# Shaping a nanobody against a Chryseobacterium YD repeat-containing protein

The site on this YD repeat-containing protein from Chryseobacterium mixes charged and polar side chains with hydrophobic ones, across a helix and neighboring strands. Covering such a surface displaces water, a favorable exchange for nonpolar groups but a costly one for polar groups left without partners. All structures and outcomes here are computed, and none has been checked by experiment.

Target sequence: MNISYYDFQNLTDRQTQYELVLTHGRIISERMVSQSRYVLYEISNFSVELIYDNMHNKIIGMNLFEKHSSYR

Starting nanobody sequence: QVQLVESGGGPVEAGGSLRLSCAASGRGLEDYVIAWFRQAPGKEREFLSVLGWSGLILSIADSVKGRFTMSRDPAKITVYLQMNGLKPEDTAVYYCAAGPLVLFRGRTRPSAYADWGQGTQVTVSS

The predicted pose of the binder on its target:
Amino acid sequence: MNISYYDFQNLTDRQTQYELVLTHGRIISERMVSQSRYVLYEISNFSVELIYDNMHNKIIGMNLFEKHSSYR
Amino acid sequence: QVQLVESGGGPVEAGGSLRLSCAASGRGLEDYVIAWFRQAPGKEREFLSVLGWSGLILSIADSVKGRFTMSRDPAKITVYLQMNGLKPEDTAVYYCAAGPLVLFRGRTRPSAYADWGQGTQVTVSS
Repeated sequence: MNISYYDFQNLTDRQTQYELVLTHGRIISERMVSQSRYVLYEISNFSVELIYDNMHNKIIGMNLFEKHSSYR
Repeated sequence: QVQLVESGGGPVEAGGSLRLSCAASGRGLEDYVIAWFRQAPGKEREFLSVLGWSGLILSIADSVKGRFTMSRDPAKITVYLQMNGLKPEDTAVYYCAAGPLVLFRGRTRPSAYADWGQGTQVTVSS
């Protein structure tokens, strides 16, 4: 998939954003913080971090990084 | 828990078209993806396409790309599979299936889907 950071950021629907990340994203890393799981995905030339509530198996947050990142 | 009921199958001549319907019901439908599979006699279930709650087609099998497409009605409770240019090789029982979005990682295997309909037969004559 080839979508720019700005086109992704401008999607009007958070559900569409989650679906694109989960379909096309490549997992770079995962980390656990308390009851949450932070999963970093690479998409095109940018990164998206999805935050999961492990107890309810739901996405509870999302962070965008304009360029490919690690959690360094 | 999602209940799924397929309809719209039947006989069709080669080159023809059919639209299958999948009526979905249950709580939290927005948390699921809906996929179509098919199974010809003596074969494993074959993934065809999967649609998100947003209406985005998340994946489609190369074998049917350009001929089959998915859509969702405005009320989002019915999912369609439009099949064009049908061939005898498309003869199969067609199933819709639902799986949790958060567990969907581009997976096209039947094991990624927890809820299944009973199927609708499509028979393409030459």

Numbering runs sequentially along each chain, without an antibody scheme. At the start, the binder's CDR1 and CDR2 loops meet the target helix: binder E30 and W53 contact target Q15, W53 and S54 hydrogen-bond to target E19, and L56 lies against target L20. In CDR3, L101 and F104 also touch the helix, while V102 reaches the target's strands. Each candidate is built from, and compared with, the best design so far, called the incumbent.

## CDR2 and the target helix

For binding to the target, L58->M is predicted to be strongly beneficial. The CDR2 leucine only grazes target E19 and T23, whereas methionine settles against E19, and binder L56 gains contact with that glutamate too. A longer, unbranched side chain probably follows the glutamate's carbon stem more closely. This candidate becomes the incumbent.

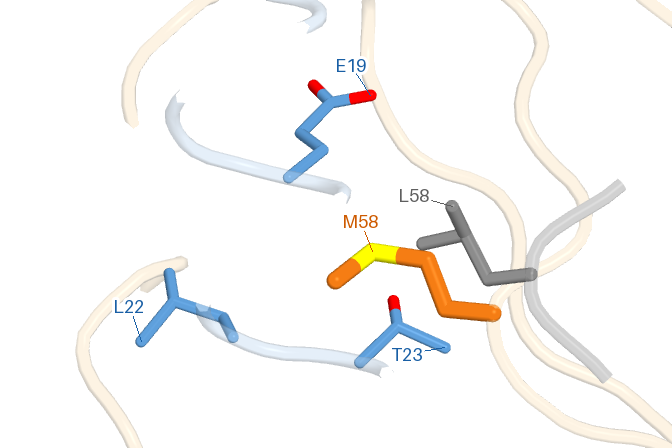
L58->M is shown with target E19, L22 and T23, the old side chain in gray, the new in orange and target residues in blue. Each close-up shows one of several predicted models, with close polar atoms joined by dashes; a bond that most other predictions lack is treated as absent in the text.

Introduce G52->T + P100->W + F104->D + R107->I and what you get is a steep decline in predicted binding. Binder G52 lightly brushes target E19, P100 brushes target N57, and R107 brushes target L22 and T23, while F104 now lacks a steady partner. The candidate has no reliable bound arrangement, so added bulk and altered charge cannot be separated as causes.

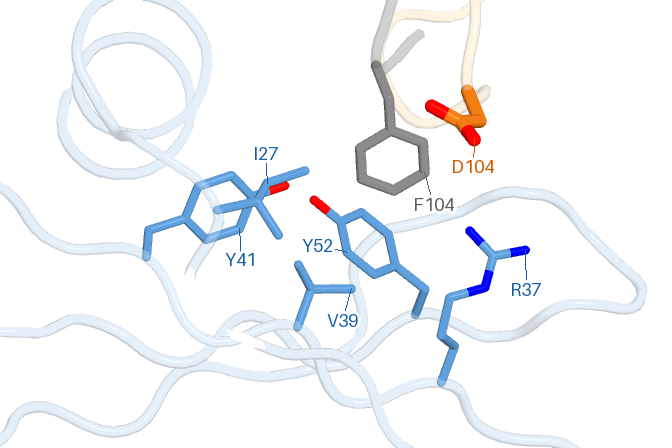
F104->D is laid onto the incumbent's pose near target I27, R37, V39, Y41 and Y52.

The binder bearing G52->F is predicted to underperform the incumbent by a wide margin. Glycine, with only a hydrogen for a side chain, sits just within reach of target E19. Phenylalanine alone is enough to leave the binder without a convincing placement, suggesting that there is no room for a ring here.

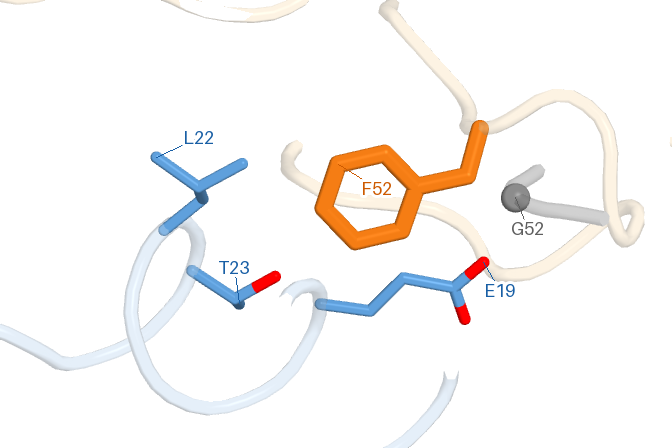
G52->F is shown with target E19, L22 and T23.

If the binder takes on E30->T + G52->Y + S54->N + R107->M, its engagement with the target is expected to be severely impaired. In the incumbent, binder E30 makes a backbone hydrogen bond to target Q15, and S54 bonds to target E19 through both backbone and side chain. The new contacts are uncertain. Another ring at binder position 52 could suffice to explain the loss, though the other changes may contribute.

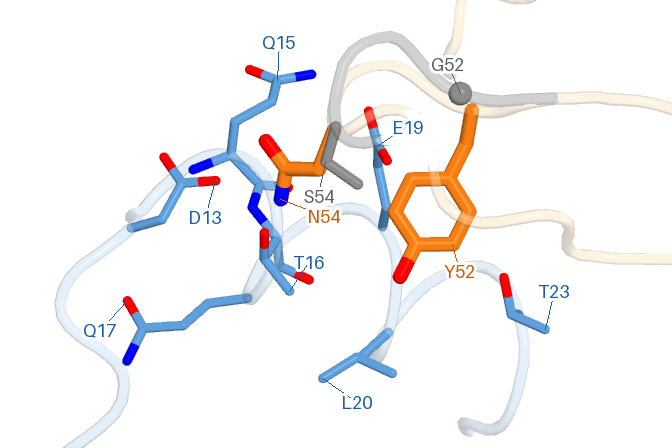
S54->N and G52->Y are laid onto the incumbent's pose near target Q15, T16, E19 and T23.

## The target strands and the neighboring helix

The predicted affinity conferred by V102->L trails that of the incumbent. Valine nestles among target Y52, N57, K58 and I59; leucine keeps Y52 and I59 but loses N57 and K58. Both are hydrophobic, so shape is the likely issue: valine branches close to the backbone, while leucine carries its bulk farther out.

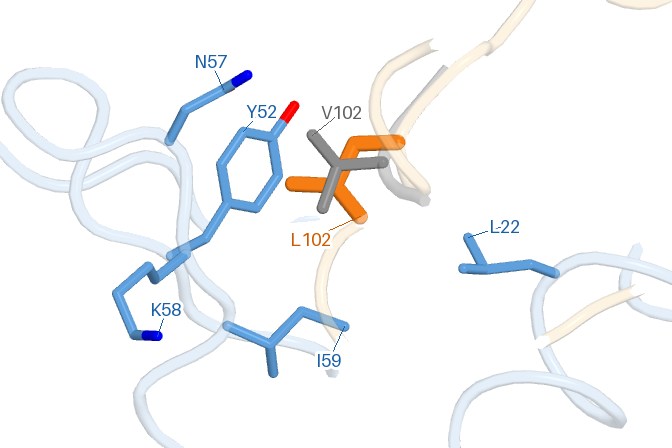
V102->L is shown with target Y52, N57, K58 and I59.

When S54->Y + P100->T is modeled, the complex is greatly destabilized. Serine fits against target Q15 and T16 while bonding to E19, and proline skims target N57. No trustworthy arrangement emerges afterward. Tyrosine retains a hydroxyl but holds it much farther out, plausibly beyond where E19 can use it; losing proline may also loosen CDR3.

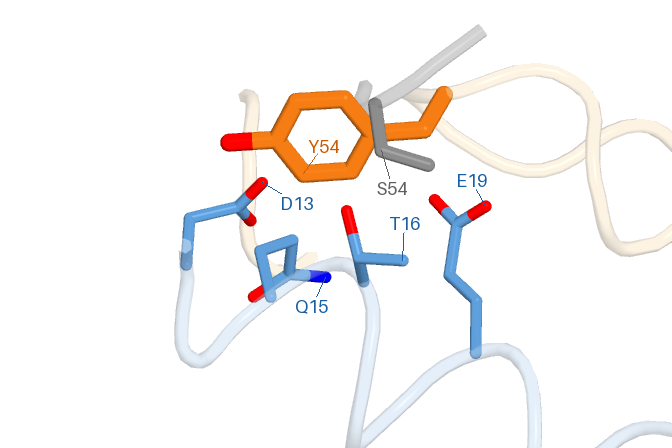
S54->Y is shown with target D13, Q15, T16 and E19.

For binding to the target, D31->A + F104->L is predicted to be detrimental. Binder D31 rests against target K58 and forms a salt bridge with it, whereas alanine holds no lasting contact. Leucine at 104 adds only a glancing touch on target L22. The lost charge pair is the likelier cause, though this candidate does not isolate it.

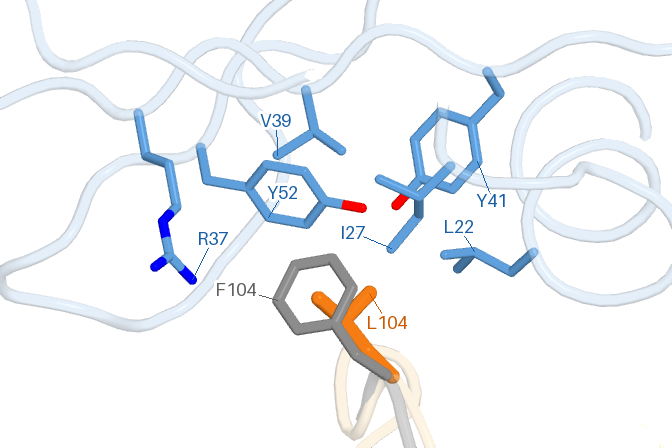
F104->L is shown with target L22, I27, R37 and Y52.

Introduce W53->L + F104->Y and the result is a sharp fall in computed binding. Tryptophan lies against target Q15 and makes a backbone hydrogen bond to target E19; the candidate cannot be placed with confidence. Leucine may be a poor substitute for a flat aromatic face against glutamine, but either change could be involved.

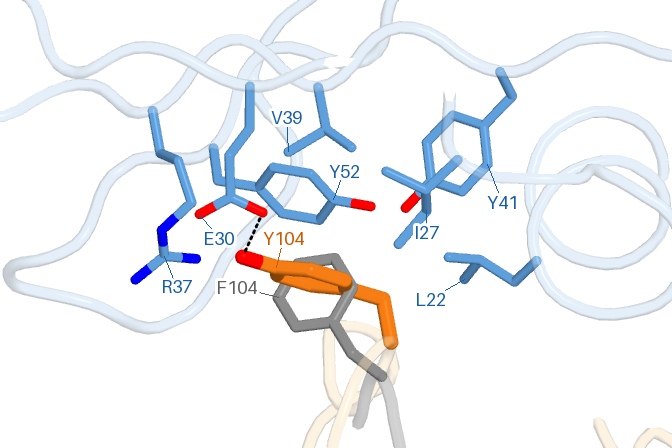
F104->Y is shown with target L22, I27, E30 and R37.

The binder bearing P100->G + V102->L underperforms the incumbent in the prediction. Glycine gives up proline's faint contact with target N57, and leucine holds target Y52 and N57 but loses K58 and I59. A new hydrogen bond from binder R107 to the backbone of target L22 apparently fails to compensate. The result resembles that of V102->L alone, leaving glycine's effect unclear.

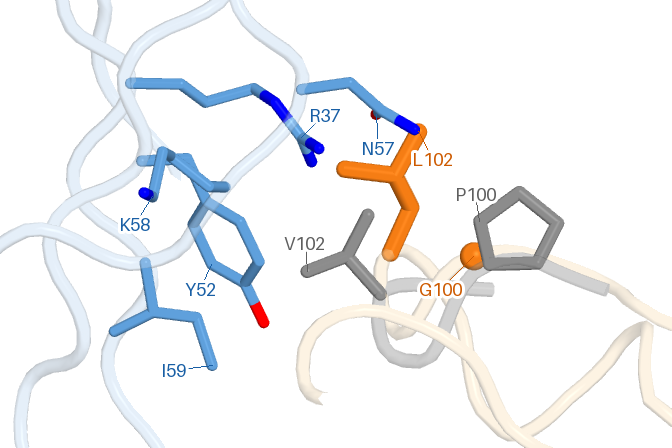
V102->L and P100->G are shown with target Y52, N57, K58 and I59.

## CDR2 and CDR3 around target E19 and L22

If the binder takes on S54->P + G55->R + L101->G + R107->M, its modeled engagement is badly impaired. No dependable complex remains to inspect, but the chemistry suggests reasons. Proline has neither the backbone NH nor the hydroxyl that serine can offer target E19, and glycine removes the side chain with which L101 covers target L22. Arginine at 55, although near E19 in principle, does not rescue the combination.

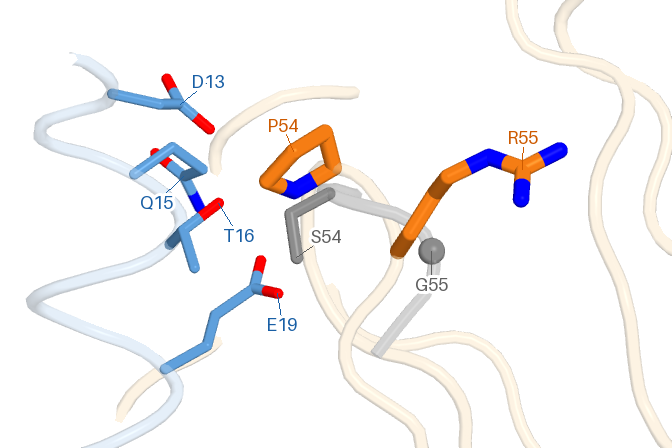
S54->P and G55->R are laid onto the incumbent's pose near target D13, Q15, T16 and E19.

The computed affinity conferred by F104->L + R107->I falls far below the incumbent's. F104 has no persistent partner and R107 only skirts target L22 and T23, yet the candidate finds no reliable placement. The contacts do not explain this. Since F104->L appeared earlier in a milder loss, suspicion falls on isoleucine or on the pairing.

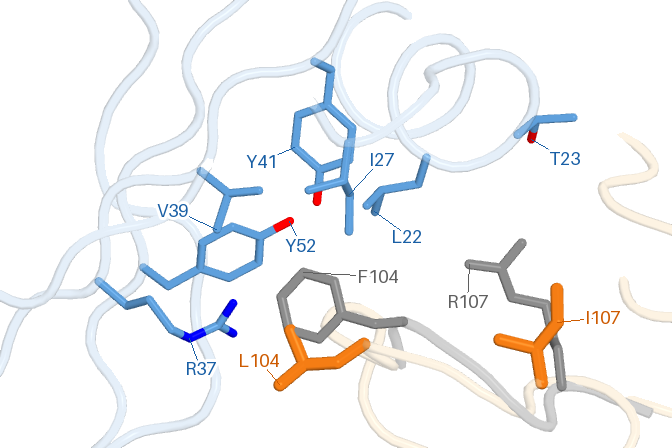
F104->L and R107->I are shown with target L22, T23, I27 and R37.

When D31->Q + S54->Y + V102->D + F104->W is modeled, the complex is heavily destabilized. Its geometry is uncertain, but the changes remove the charge paired with target K58, enlarge the serine beside target E19, and put a carboxylate where valine meets target Y52 and I59. Any of these could be costly.

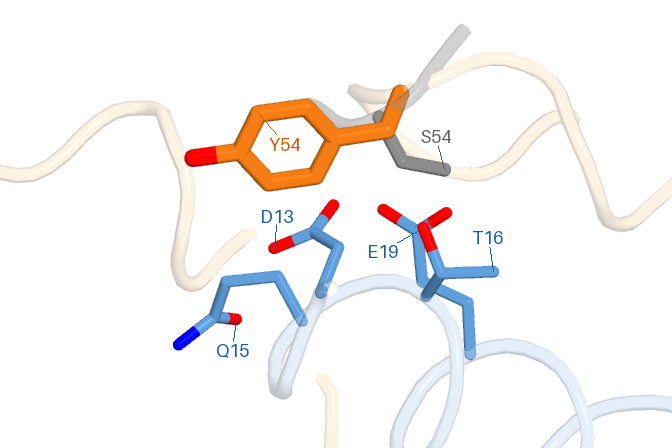
S54->Y is shown beside target D13, Q15, T16 and E19.

For binding to the target, S54->T + L56->I + L101->R + V102->L is predicted to be highly detrimental. In the incumbent, L56 lies against target E19 and L20, and L101 against target L22; the replacements cannot be positioned reliably. Arginine brings charge to a hydrophobic contact and threonine adds a methyl beside the E19 hydrogen bonds, either of which might compound the cost of V102->L.

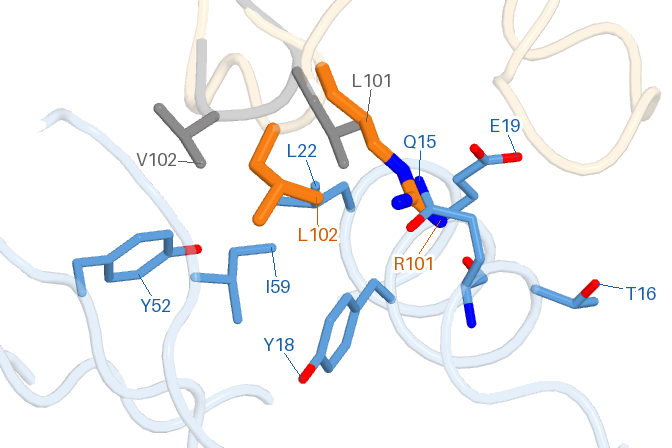
V102->L and L101->R are laid onto the incumbent's pose near target Y18, E19, L22, Y52 and I59.

Introduce F104->Y and what you get is essentially no shift in predicted binding. Tyrosine rests against target L22 where phenylalanine has no steady contact, so an added contact need not mean a better design. The change is not kept. Its neutrality does point to W53->L as the likely problem in the earlier pairing.

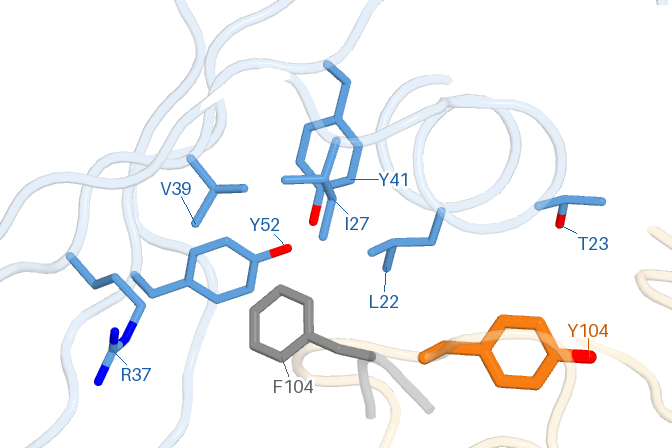
F104->Y is shown with target L22, T23, I27 and R37.

The binder bearing G52->N + S54->Y + G55->R + R107->T is predicted to fall far short of the incumbent. Binder G52, S54 and G55 all lie near target E19, and all grow larger here. With no credible bound structure, crowding at that glutamate remains an inference, as does strain from replacing flexible glycines.

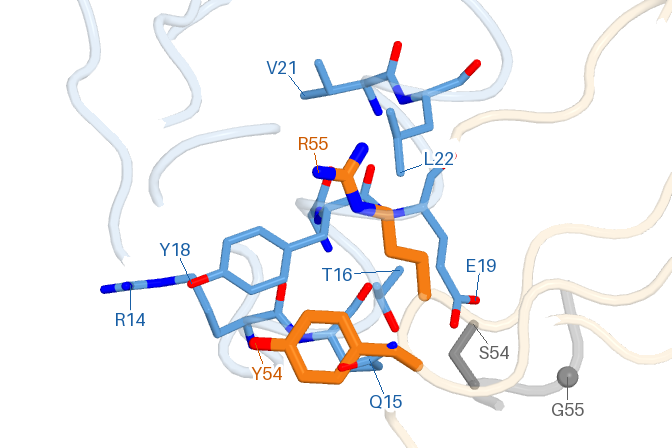
S54->Y and G55->R are laid onto the incumbent's pose near target Q15, T16, Y18 and E19.

## The contact loops and their margins

If the binder takes on W53->Y + L56->I + G99->L + L103->N, its engagement is expected to be enhanced. Tyrosine preserves the contact with target Q15 and the backbone hydrogen bond to E19. Isoleucine keeps target E19 and L20 and adds T16. Neither L99 nor N103 touches the target steadily, but binder L101 gains target I59, and binder R105 approaches the like-charged target R37. A closer helix fit or a reshaped CDR3 may be responsible; no single change can be credited. All four pass into the new incumbent.

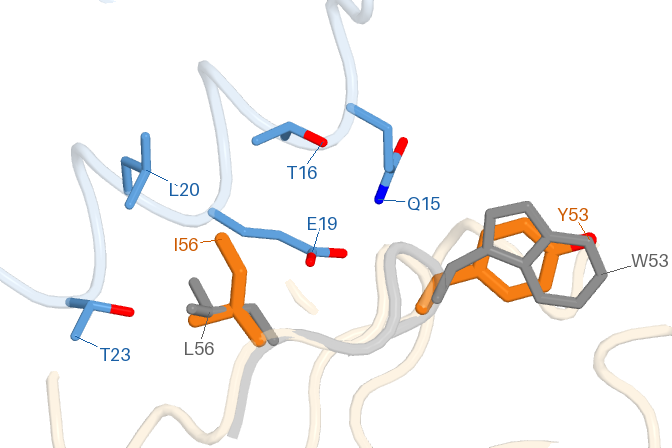
L56->I and W53->Y are shown with target Q15, T16, E19 and L20.

The affinity predicted with D31->G trails that of the incumbent. Glycine loses both the close contact and the salt bridge with target K58, and the backbone hydrogen bond from binder E30 to target Q15 also disappears. This isolated change agrees with the earlier alanine candidate and suggests that the charge pair helps hold CDR1 in place.

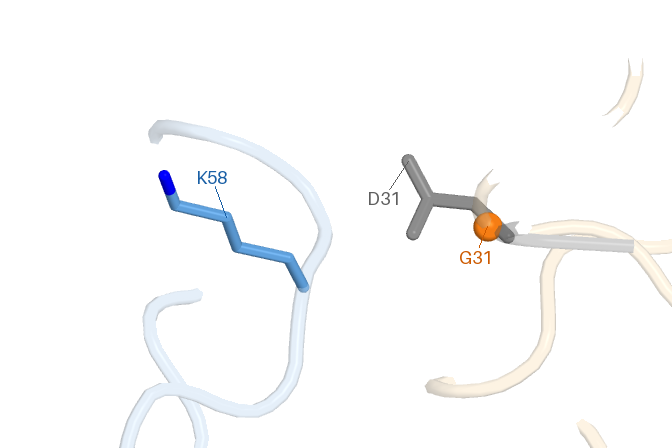
D31->G is shown with target K58.

When R107->Y + A112->G is modeled, the complex is stabilized. Neither position contacts the target consistently, before or after, and binder I56 and L101 actually lose contact with target E19. The contacts do not account for the gain; an effect on CDR3 conformation is one possibility. Both changes are kept.

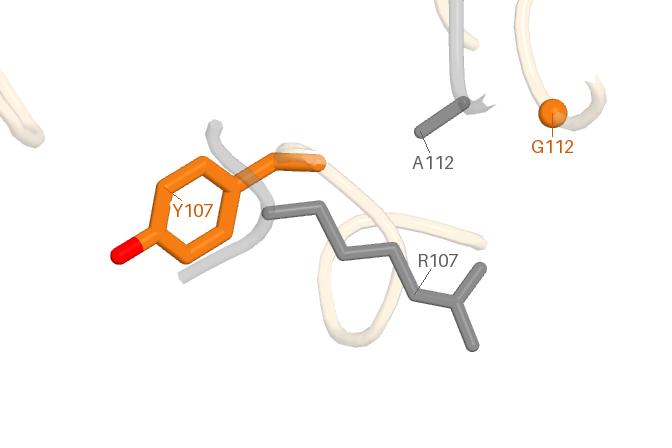
R107->Y and A112->G are shown, with no target residue close enough to be drawn.

## The whole interface

The best design overall carries W53->Y + L56->I + L58->M + G99->L + L103->N + R107->Y + A112->G. Its interface is confidently modeled, and its predicted binding is far better than that of the starting nanobody.

Final sequence: QVQLVESGGGPVEAGGSLRLSCAASGRGLEDYVIAWFRQAPGKEREFLSVLGYSGIIMSIADSVKGRFTMSRDPAKITVYLQMNGLKPEDTAVYYCAALPLVNFRGYTRPSGYADWGQGTQVTVSS

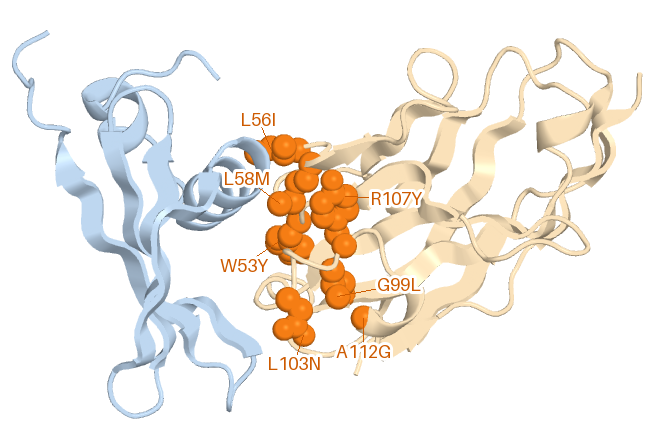
The final complex shows the target in pale blue and the binder in pale orange, with side chains that differ from the start as orange spheres.

Along the helix, the predictions favor a binder that surrounds target E19 with hydrogen bonds and close-fitting side chains. That means a small hydroxyl-bearing S54, an aromatic residue at 53 against target Q15, and a flexible M58 against target E19 and L22, the only gain traced to a single change. Hydrophobic I56 covers target L20, while L101 spans target L22 and I59.

On the strands, they favor an acidic D31 opposite target K58 and a compact V102 against target Y52, N57 and K58. Binder R105 ends up against target I27 and salt-bridged to target E30, despite the nearby target R37, though it is never varied. Binder position 104 accepts either phenylalanine or tyrosine.

The predictions argue against a ring at binder position 52, leucine at 102 and loss of the charge at 31. Replacing S54 or L101, or giving up the aromatic ring at 53, also looks unfavorable, although that evidence comes only from combined changes.